The target is a GreA/GreB family elongation factor from Pelagicoccus.

Target sequence: MKQNPSIYLSKSDHEALSLLLRAIKHPQGTALKLKEEISRAIVLGDSQVPTDSVGLNSSVHLEDLDLNEVETYELTMPSRANPDFNRVSILAPLGVALLGVRAGEDFMWRTPGGLRRLRVVSVTRESKSSKVHGPYSLTQ

Starting binder sequence: DNDSVSYDSENVVKFRDKKGIVKYVARRVAPGSPEWNLFQLVAPGVFERFGSVDSFRDLEPLIRVLRQ

In silico complex, binder last:
């Protein structure tokens, strides 16, 4: 059986995601996939995680490989998710798929409209200072 | 306050965002069951199950984590 390599995950992200998953007593679907990913992740100190690896609050330029269009998303906890500002929840299908992906890597995203081929073009990790991305940042 | 929780029945709890869109649903596994299935909105009108909890009291921590 072929597996994806284990992802790198910061200690602070691992702690935050573990707390989220603990509230879901019996995770399934995307929550189960998330649990499996973080359980096998290589956890590093916050300053030791590769800068091109997608983590929580990373800004990510994603290319749709069929349309050659690039859009920017931020991967967030559910409470910060807001589609008006392209903040994607870690529990959403795209969010779980993004975690730990490296710049230059391709991945598949299943949507109701079909399978999409995406590439992480670049990653900008948050440096501990967070910015509100508009007046509607309160929750998703 | 604005990400609201409504108890539509003894068997269904809905979690809405600021626009009133239902983002999450908790539904008892069966009428009277202590267990609840958890669903998330993944497309307009489309919900997917992402887990379950063992009792009604388990929904309160979820509300805080999801910030409805």
């Amino acid at each position: 059986m072929k597996q994806n390599p284990s992802i790198y995950l910061s200690k602070s992200d691992h702690e935050a995601l573990s707390l989220l998953l603990r509230a879901i007593k019996h995770p399934q679907g995307t929550a189960l996939k998330l649990k499996e990913e973080i359980s096998r992740a290589i956890v590093l100190g916050d300053s030791q995680v590769p800068t091109d690896s997608v983590g929580l609050n990373s800004s990510v330029h994603l290319e749709d490989l069929d349309l050659n269009e690039v859009e920017t998303y931020e991967l967030t906890m559910p409470s910060r998710a807001n589609p008006d500002f392209n903040r994607v929840s870690i529990l959403a299908p795209l969010g779980v798929a993004l975690l730990g992906v490296r710049a230059g890597e391709d991945f598949m995203w299943r949507t109701p409209g079909g399978l999409r081929r995406l590439r992480v073009v670049s990653v900008t990790r948050e440096s501990k200072s967070s910015k509100v991305h508009g007046p509607y940042s309160l929750t998703q | 306050d604005n990400d609201s929780v409504s108890y539509d029945s003894e068997n269904v709890v809905k979690f809405r965002d600021k626009k009133g869109i239902v983002k999450y649903v908790a539904r008892r596994v069966a009428p009277g069951s202590p267990e609840w299935n958890l669903f998330q909105l993944v497309a307009p009108g489309v919900f997917e199950r992402f887990g379950s909890v063992d009792s009604f009291r388990d929904l309160e921590p979820l509300i805080r984590v999801l910030r409805q």

All structures and binding effects described here are computed predictions; none has been measured.

Imagine a binder that differs from the starting design only by K19S. How does its predicted affinity compare? It is roughly unchanged. The binder's Lys19, in a loop, forms a salt bridge with the target's Asp84, whereas serine has no lasting contact. That charge pair seems to contribute little, as is common when water competes for the charges. The starting design is kept.

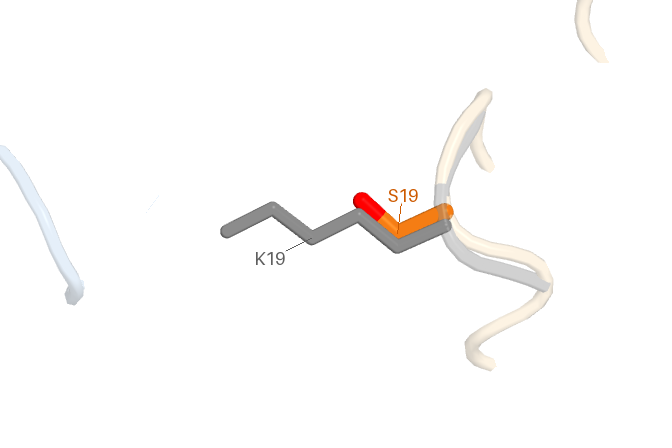
K19S, with the old binder laid onto the new pose, the old side chain gray and the new one orange; target residues are blue in close-ups, but none is near enough to appear here. Dashes in these pictures mark polar contacts in a single prediction; a bond that most other predictions lack is treated as absent in the text.

Is K18Q likely to hurt the interaction? No, predicted binding stays about the same. Neither lysine nor glutamine holds a steady contact with the target from this binder loop position, so removing the charge apparently disturbs little. The substitution is not carried forward.

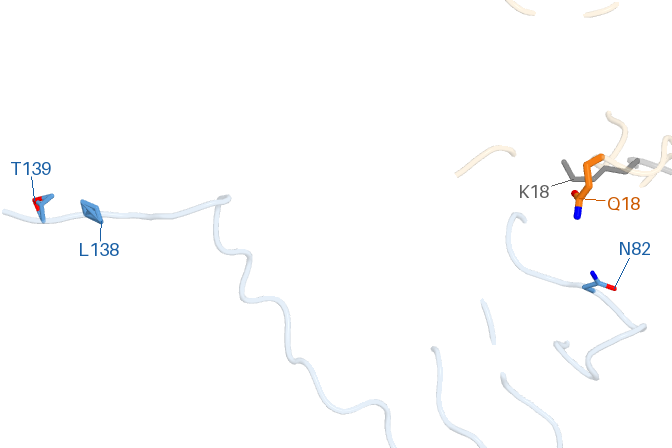
K18Q, with the target's Asn82, Leu138 and Thr139.

Is R49S a favorable change for binding? It is predicted to be neutral. Arg49, in the binder's fifth strand, hydrogen-bonds to the target's Gln28, and so does serine. A small polar group seems able to stand in for the long charged one, though with no advantage, and the starting design stays.

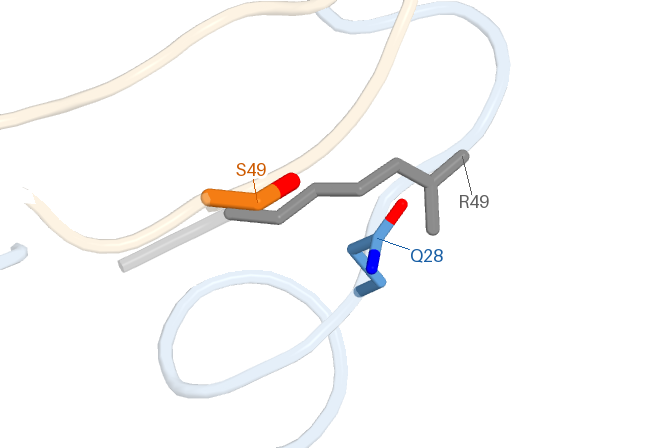
R49S, with the target's Gln28.

Is the V53F version expected to be a better binder than the best design so far? No, it is predicted to be far poorer. Val53, in the binder's fifth strand, rests against the target's Lys25. With phenylalanine the complex cannot be modelled reliably, so the new contacts are unknown. The ring may simply be too large for the space, and valine is retained.

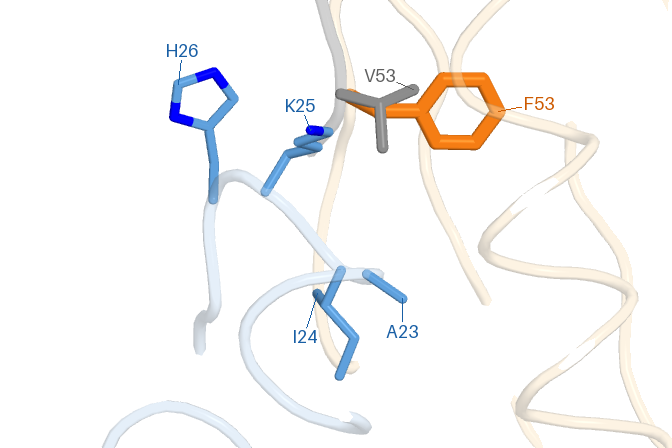
V53F, with the target's Ala23, Ile24, Lys25 and His26.

Does R49D/L62I compromise predicted binding? Yes, severely. Beforehand, the binder's Arg49 hydrogen-bonds to the target's Gln28, and Leu62 in the binder's helix touches the target's Ala23. Afterward, the binder has no dependable placement. Either the charge reversal or the branching of isoleucine close to the helix backbone could be responsible, but this step cannot separate them. Both are dropped.

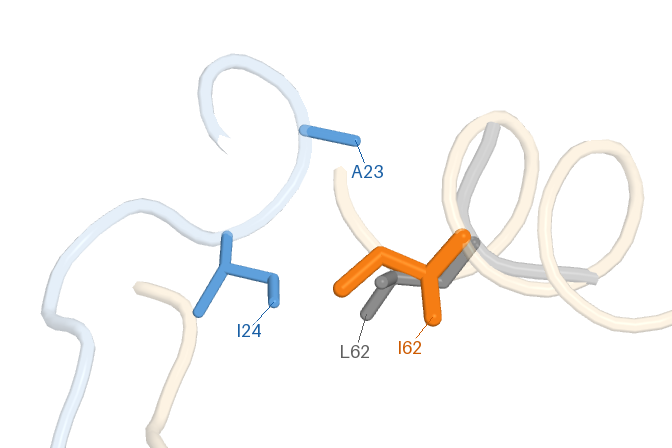
L62I, with the target's Ala23 and Ile24.

Is the computed effect of D3E/L62F on affinity positive, negative or null? Negative. Binder loop position 3 makes no lasting contact as either aspartate or glutamate. In the binder's helix, Phe62 keeps leucine's contact with the target's Ala23 and also reaches its Ile24. The added contact does not explain the decline; the ring may fit awkwardly, but neither substitution is tested alone, and neither is kept.

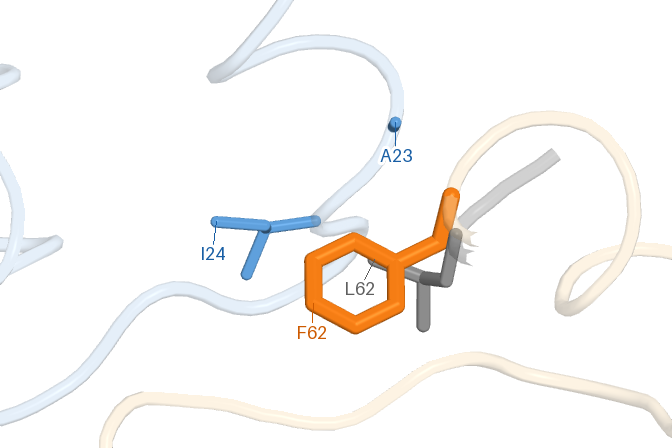
L62F, with the target's Ala23 and Ile24.

Suppose the only change to the best design so far is F50Y. How does the predicted affinity compare? It is lower. Phe50, in the binder's fifth strand, nestles against the target's Ile24, Ala31 and Leu91 and shares a backbone hydrogen bond with its Gln28. Tyrosine preserves all of this, and the binder's Tyr24 even gains contact with the target's Pro78, including a hydrogen bond to its backbone. The contacts alone leave the loss unexplained, though a hydroxyl may be costly in such nonpolar surroundings. Phenylalanine stays.

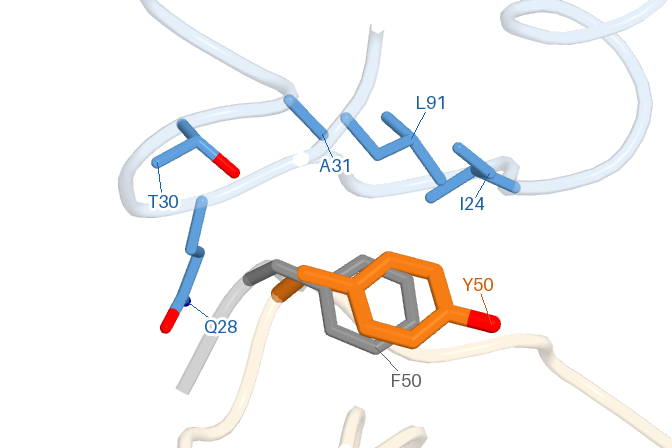
F50Y, with the target's Ile24, Gln28, Thr30, Ala31 and Leu91.

Is D3Y likely to harm the interaction? No, it is predicted to help. The binder's Asp3 has no steady partner, whereas tyrosine reaches from the loop to lie against the target's Pro78 and hydrogen-bond to its backbone. The neighboring binder residue, Asn2, also gains a hydrogen bond to the backbone of the target's Ser79. Aromatic rings pair well with proline, which plausibly helps secure this end of the chain. The D3Y variant becomes the best design so far.

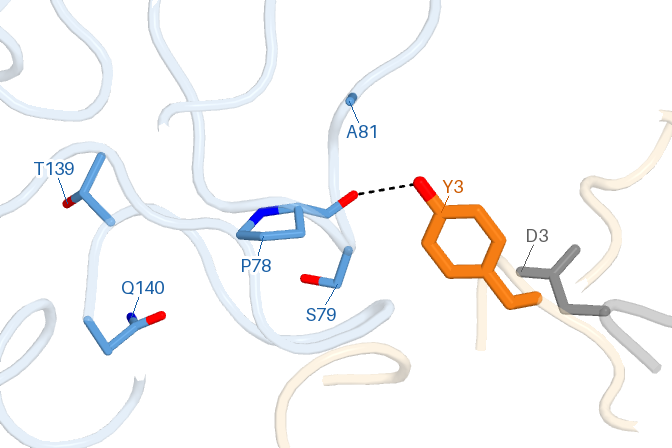
D3Y, with the target's Pro78, Ser79, Ala81, Thr139 and Gln140.

Does R49Q count as a favorable change? Yes, the prediction is favorable. In the design carrying Tyr3, the binder's Arg49 leans on the target's Gln28 without the hydrogen bond seen earlier; glutamine provides both the contact and the bond. Since serine also made such a bond and brought no gain, the benefit may lie in combining hydrogen bonding with a close fit. R49Q is carried forward alongside D3Y.

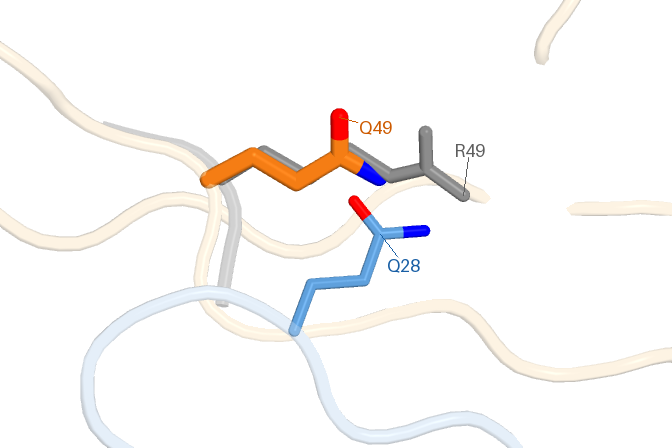
R49Q, with the target's Gln28.

Is the D58L version predicted to bind better than the best design so far? No, it comes out much poorer. Asp58, in the binder's helix, lies against the target's Lys25, and the leucine variant yields no trustworthy model of the complex. An acidic group probably suits the neighborhood of that positive charge, although no salt bridge is modelled between them. Aspartate is retained.

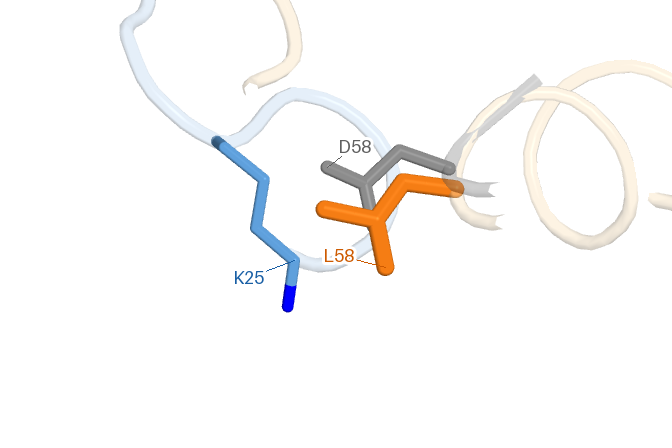
D58L, with the target's Lys25.

Does V46W/F50V compromise binding in the model? Yes, greatly. Both positions lie in the binder's fifth strand, and position 46 has no stable target contact before or after. The binder's Val50 keeps the backbone hydrogen bond with the target's Gln28 but loses the ring's contacts with Ile24, Ala31 and Leu91 on the target. Vacating that hydrophobic patch is the likely cause, though harm from the tryptophan cannot be excluded. The pair is discarded.

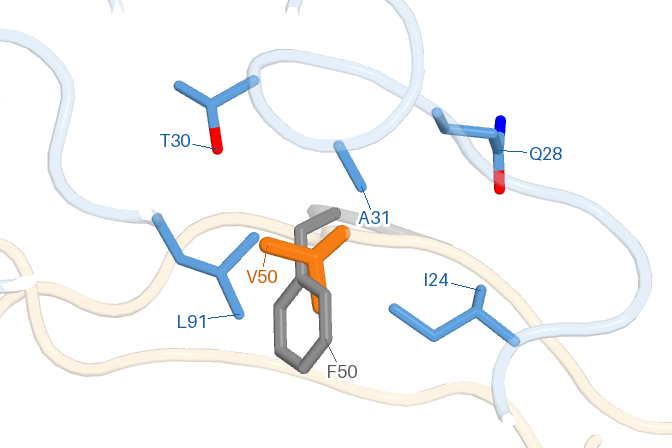
F50V, with the target's Ile24, Gln28, Thr30, Ala31 and Leu91.

Is the predicted effect of Q49Y on affinity positive, negative or null? Strongly negative. Tyrosine still touches the target's Gln28 but lacks glutamine's hydrogen bond to it. Elsewhere, the binder's Val42 loses contact with the target's Pro93, while the binder's Ser52 gains a backbone hydrogen bond with the target's Lys25. These changes suggest that the bulky ring shifts how the binder sits, beyond costing a local bond. Glutamine stays.

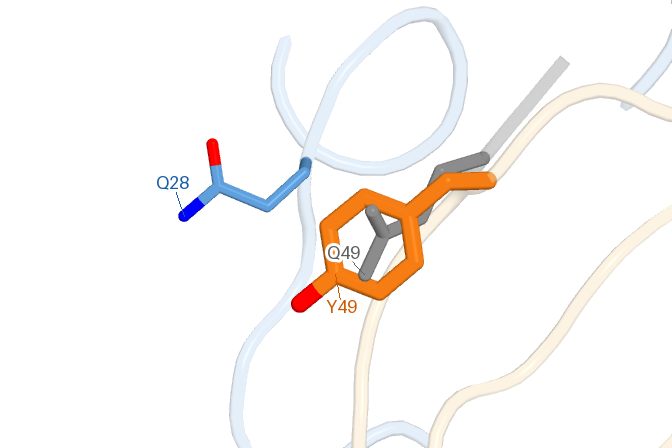
Q49Y, with the target's Gln28.

Imagine the best design so far with V46T as its only change. How does its expected affinity compare? It is comparable. Threonine is close to valine in shape and similarly suited to a strand, and neither engages the target steadily from this position. The added hydroxyl seems to make little difference, and the substitution is not kept.

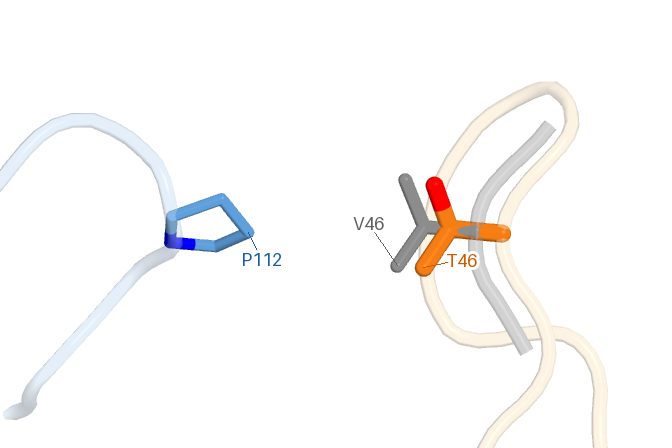
V46T, with the target's Pro112.

Is K23R likely to hurt the interaction? No, the prediction stays about level. Lys23, in the binder's third strand, only grazes the target's Pro83, while arginine settles against it. Meanwhile, the binder's Gln68 loses a backbone hydrogen bond to the target's Ser79. The gain and loss may cancel, or both may be minor. The best design so far is unchanged.

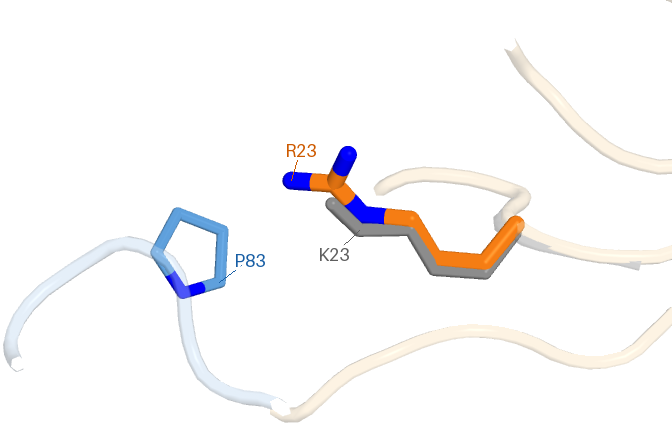
K23R, with the target's Pro83.

Is Q40F a favorable change for binding? No, it is predicted to be very unfavorable. Gln40, in the binder's fourth strand, hydrogen-bonds to the target's Thr30 and to the backbone of its Leu91, while also resting against that leucine. Phenylalanine keeps the nonpolar contact but can form neither bond, probably leaving polar groups on the target without a partner. Glutamine is retained.

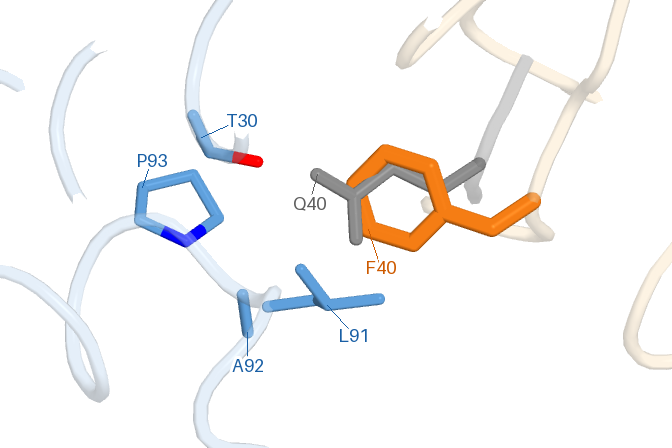
Q40F, with the target's Thr30, Leu91, Ala92 and Pro93.

Is the D54L version expected to bind better than the best design so far? No, it is predicted to bind far worse. Asp54, in the loop after the binder's fifth strand, sits against the target's His26 and hydrogen-bonds to it. The leucine variant cannot be placed on the target with any certainty. Its side chain cannot form that bond, which is a plausible reason, and the substitution is rejected.

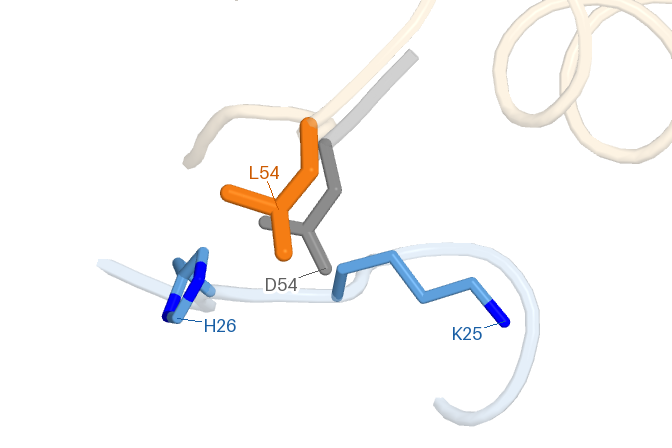
D54L, with the target's Lys25 and His26.

Does D54E compromise predicted binding? Yes, and by a wide margin. Glutamate keeps the charge, the contact with the target's His26 and the hydrogen bond, so the contacts do not account for the result. Taken with the leucine variant, it suggests that this binder position needs both polarity and short reach, with an extra methylene perhaps straining the loop. Aspartate stays.

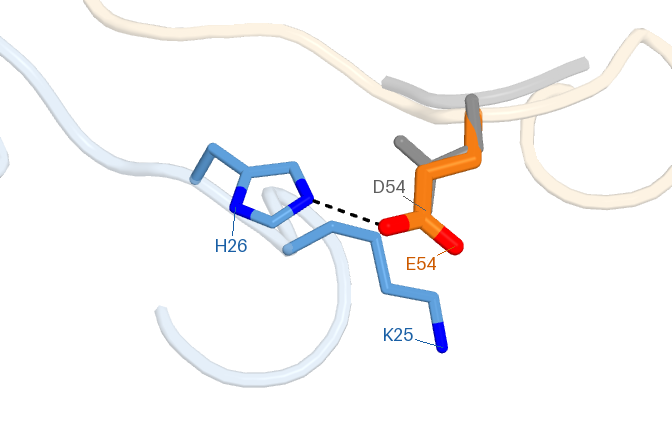
D54E, with the target's Lys25 and His26.

Is the computed effect of K23V/P61E on affinity positive, negative or null? Positive. In the binder's third strand, Val23 gives up lysine's faint contact with the target's Pro83. In the binder's helix, Glu61 only brushes the target's Ala23, as proline did, but the binder's Val65 gains a contact with that alanine. Valine suits strands, and replacing proline may let the helix settle differently, so the benefit could be indirect. Neither substitution can be credited alone, and both are carried forward.

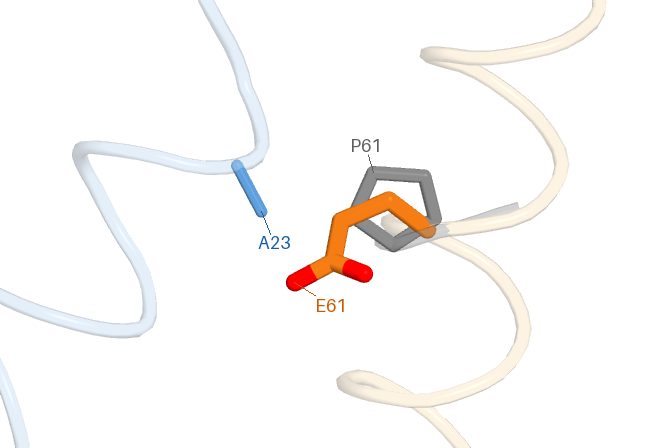
P61E, with the target's Ala23.

The best design overall carries D3Y/K23V/R49Q/P61E. It is predicted to bind far better than the starting design, and its interface is modelled with confidence.

Final binder sequence: DNYSVSYDSENVVKFRDKKGIVVYVARRVAPGSPEWNLFQLVAPGVFEQFGSVDSFRDLEELIRVLRQ

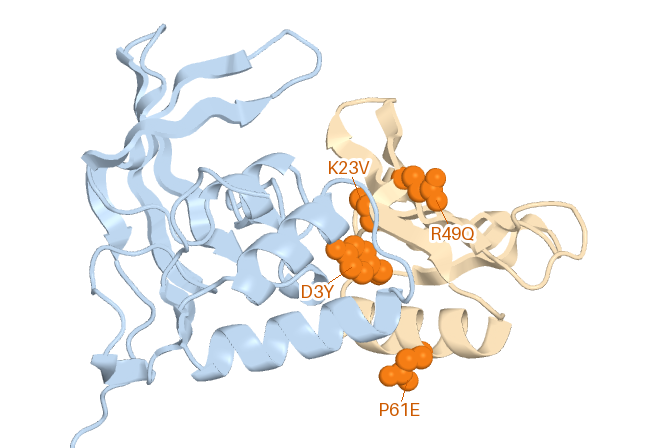
The whole final complex, with the target in pale blue, the binder in pale orange and the side chains that differ from the start as orange spheres.

Against this target, the predictions favor a binder whose fifth strand pairs with a target loop, through backbone hydrogen bonds from the binder's Phe50 and Ser52 to the target's Gln28 and His26. Around that pairing, they prefer phenylalanine at binder position 50 for the hydrophobic patch of Ile24, Ala31 and Leu91 on the target, and a compact valine at 53. The preferred polar residues are glutamine at 40 for the target's Thr30 and Leu91 backbone, glutamine at 49 for its Gln28, aspartate at 54 for its His26, and aspartate at 58 beside its Lys25.

Further out, the predictions favor tyrosine at binder position 3 against the target's Pro78, and valine at 23 together with glutamate at 61. The binder's aliphatic Val42, Leu62, Val65 and Leu66 cover the target's Pro93, Ala23, Leu20 and Pro78, respectively. Binder positions 18, 19 and 46 tolerate the single substitutions tried there.

The predictions disfavor aromatic rings at binder positions 40, 49 and 53, an added hydroxyl at 50, leucine at 54 or 58, and even a longer acid at 54. Valine at 50, aspartate at 49 and replacements for the binder's Leu62 also call for caution, although each fares poorly only as tested alongside another substitution.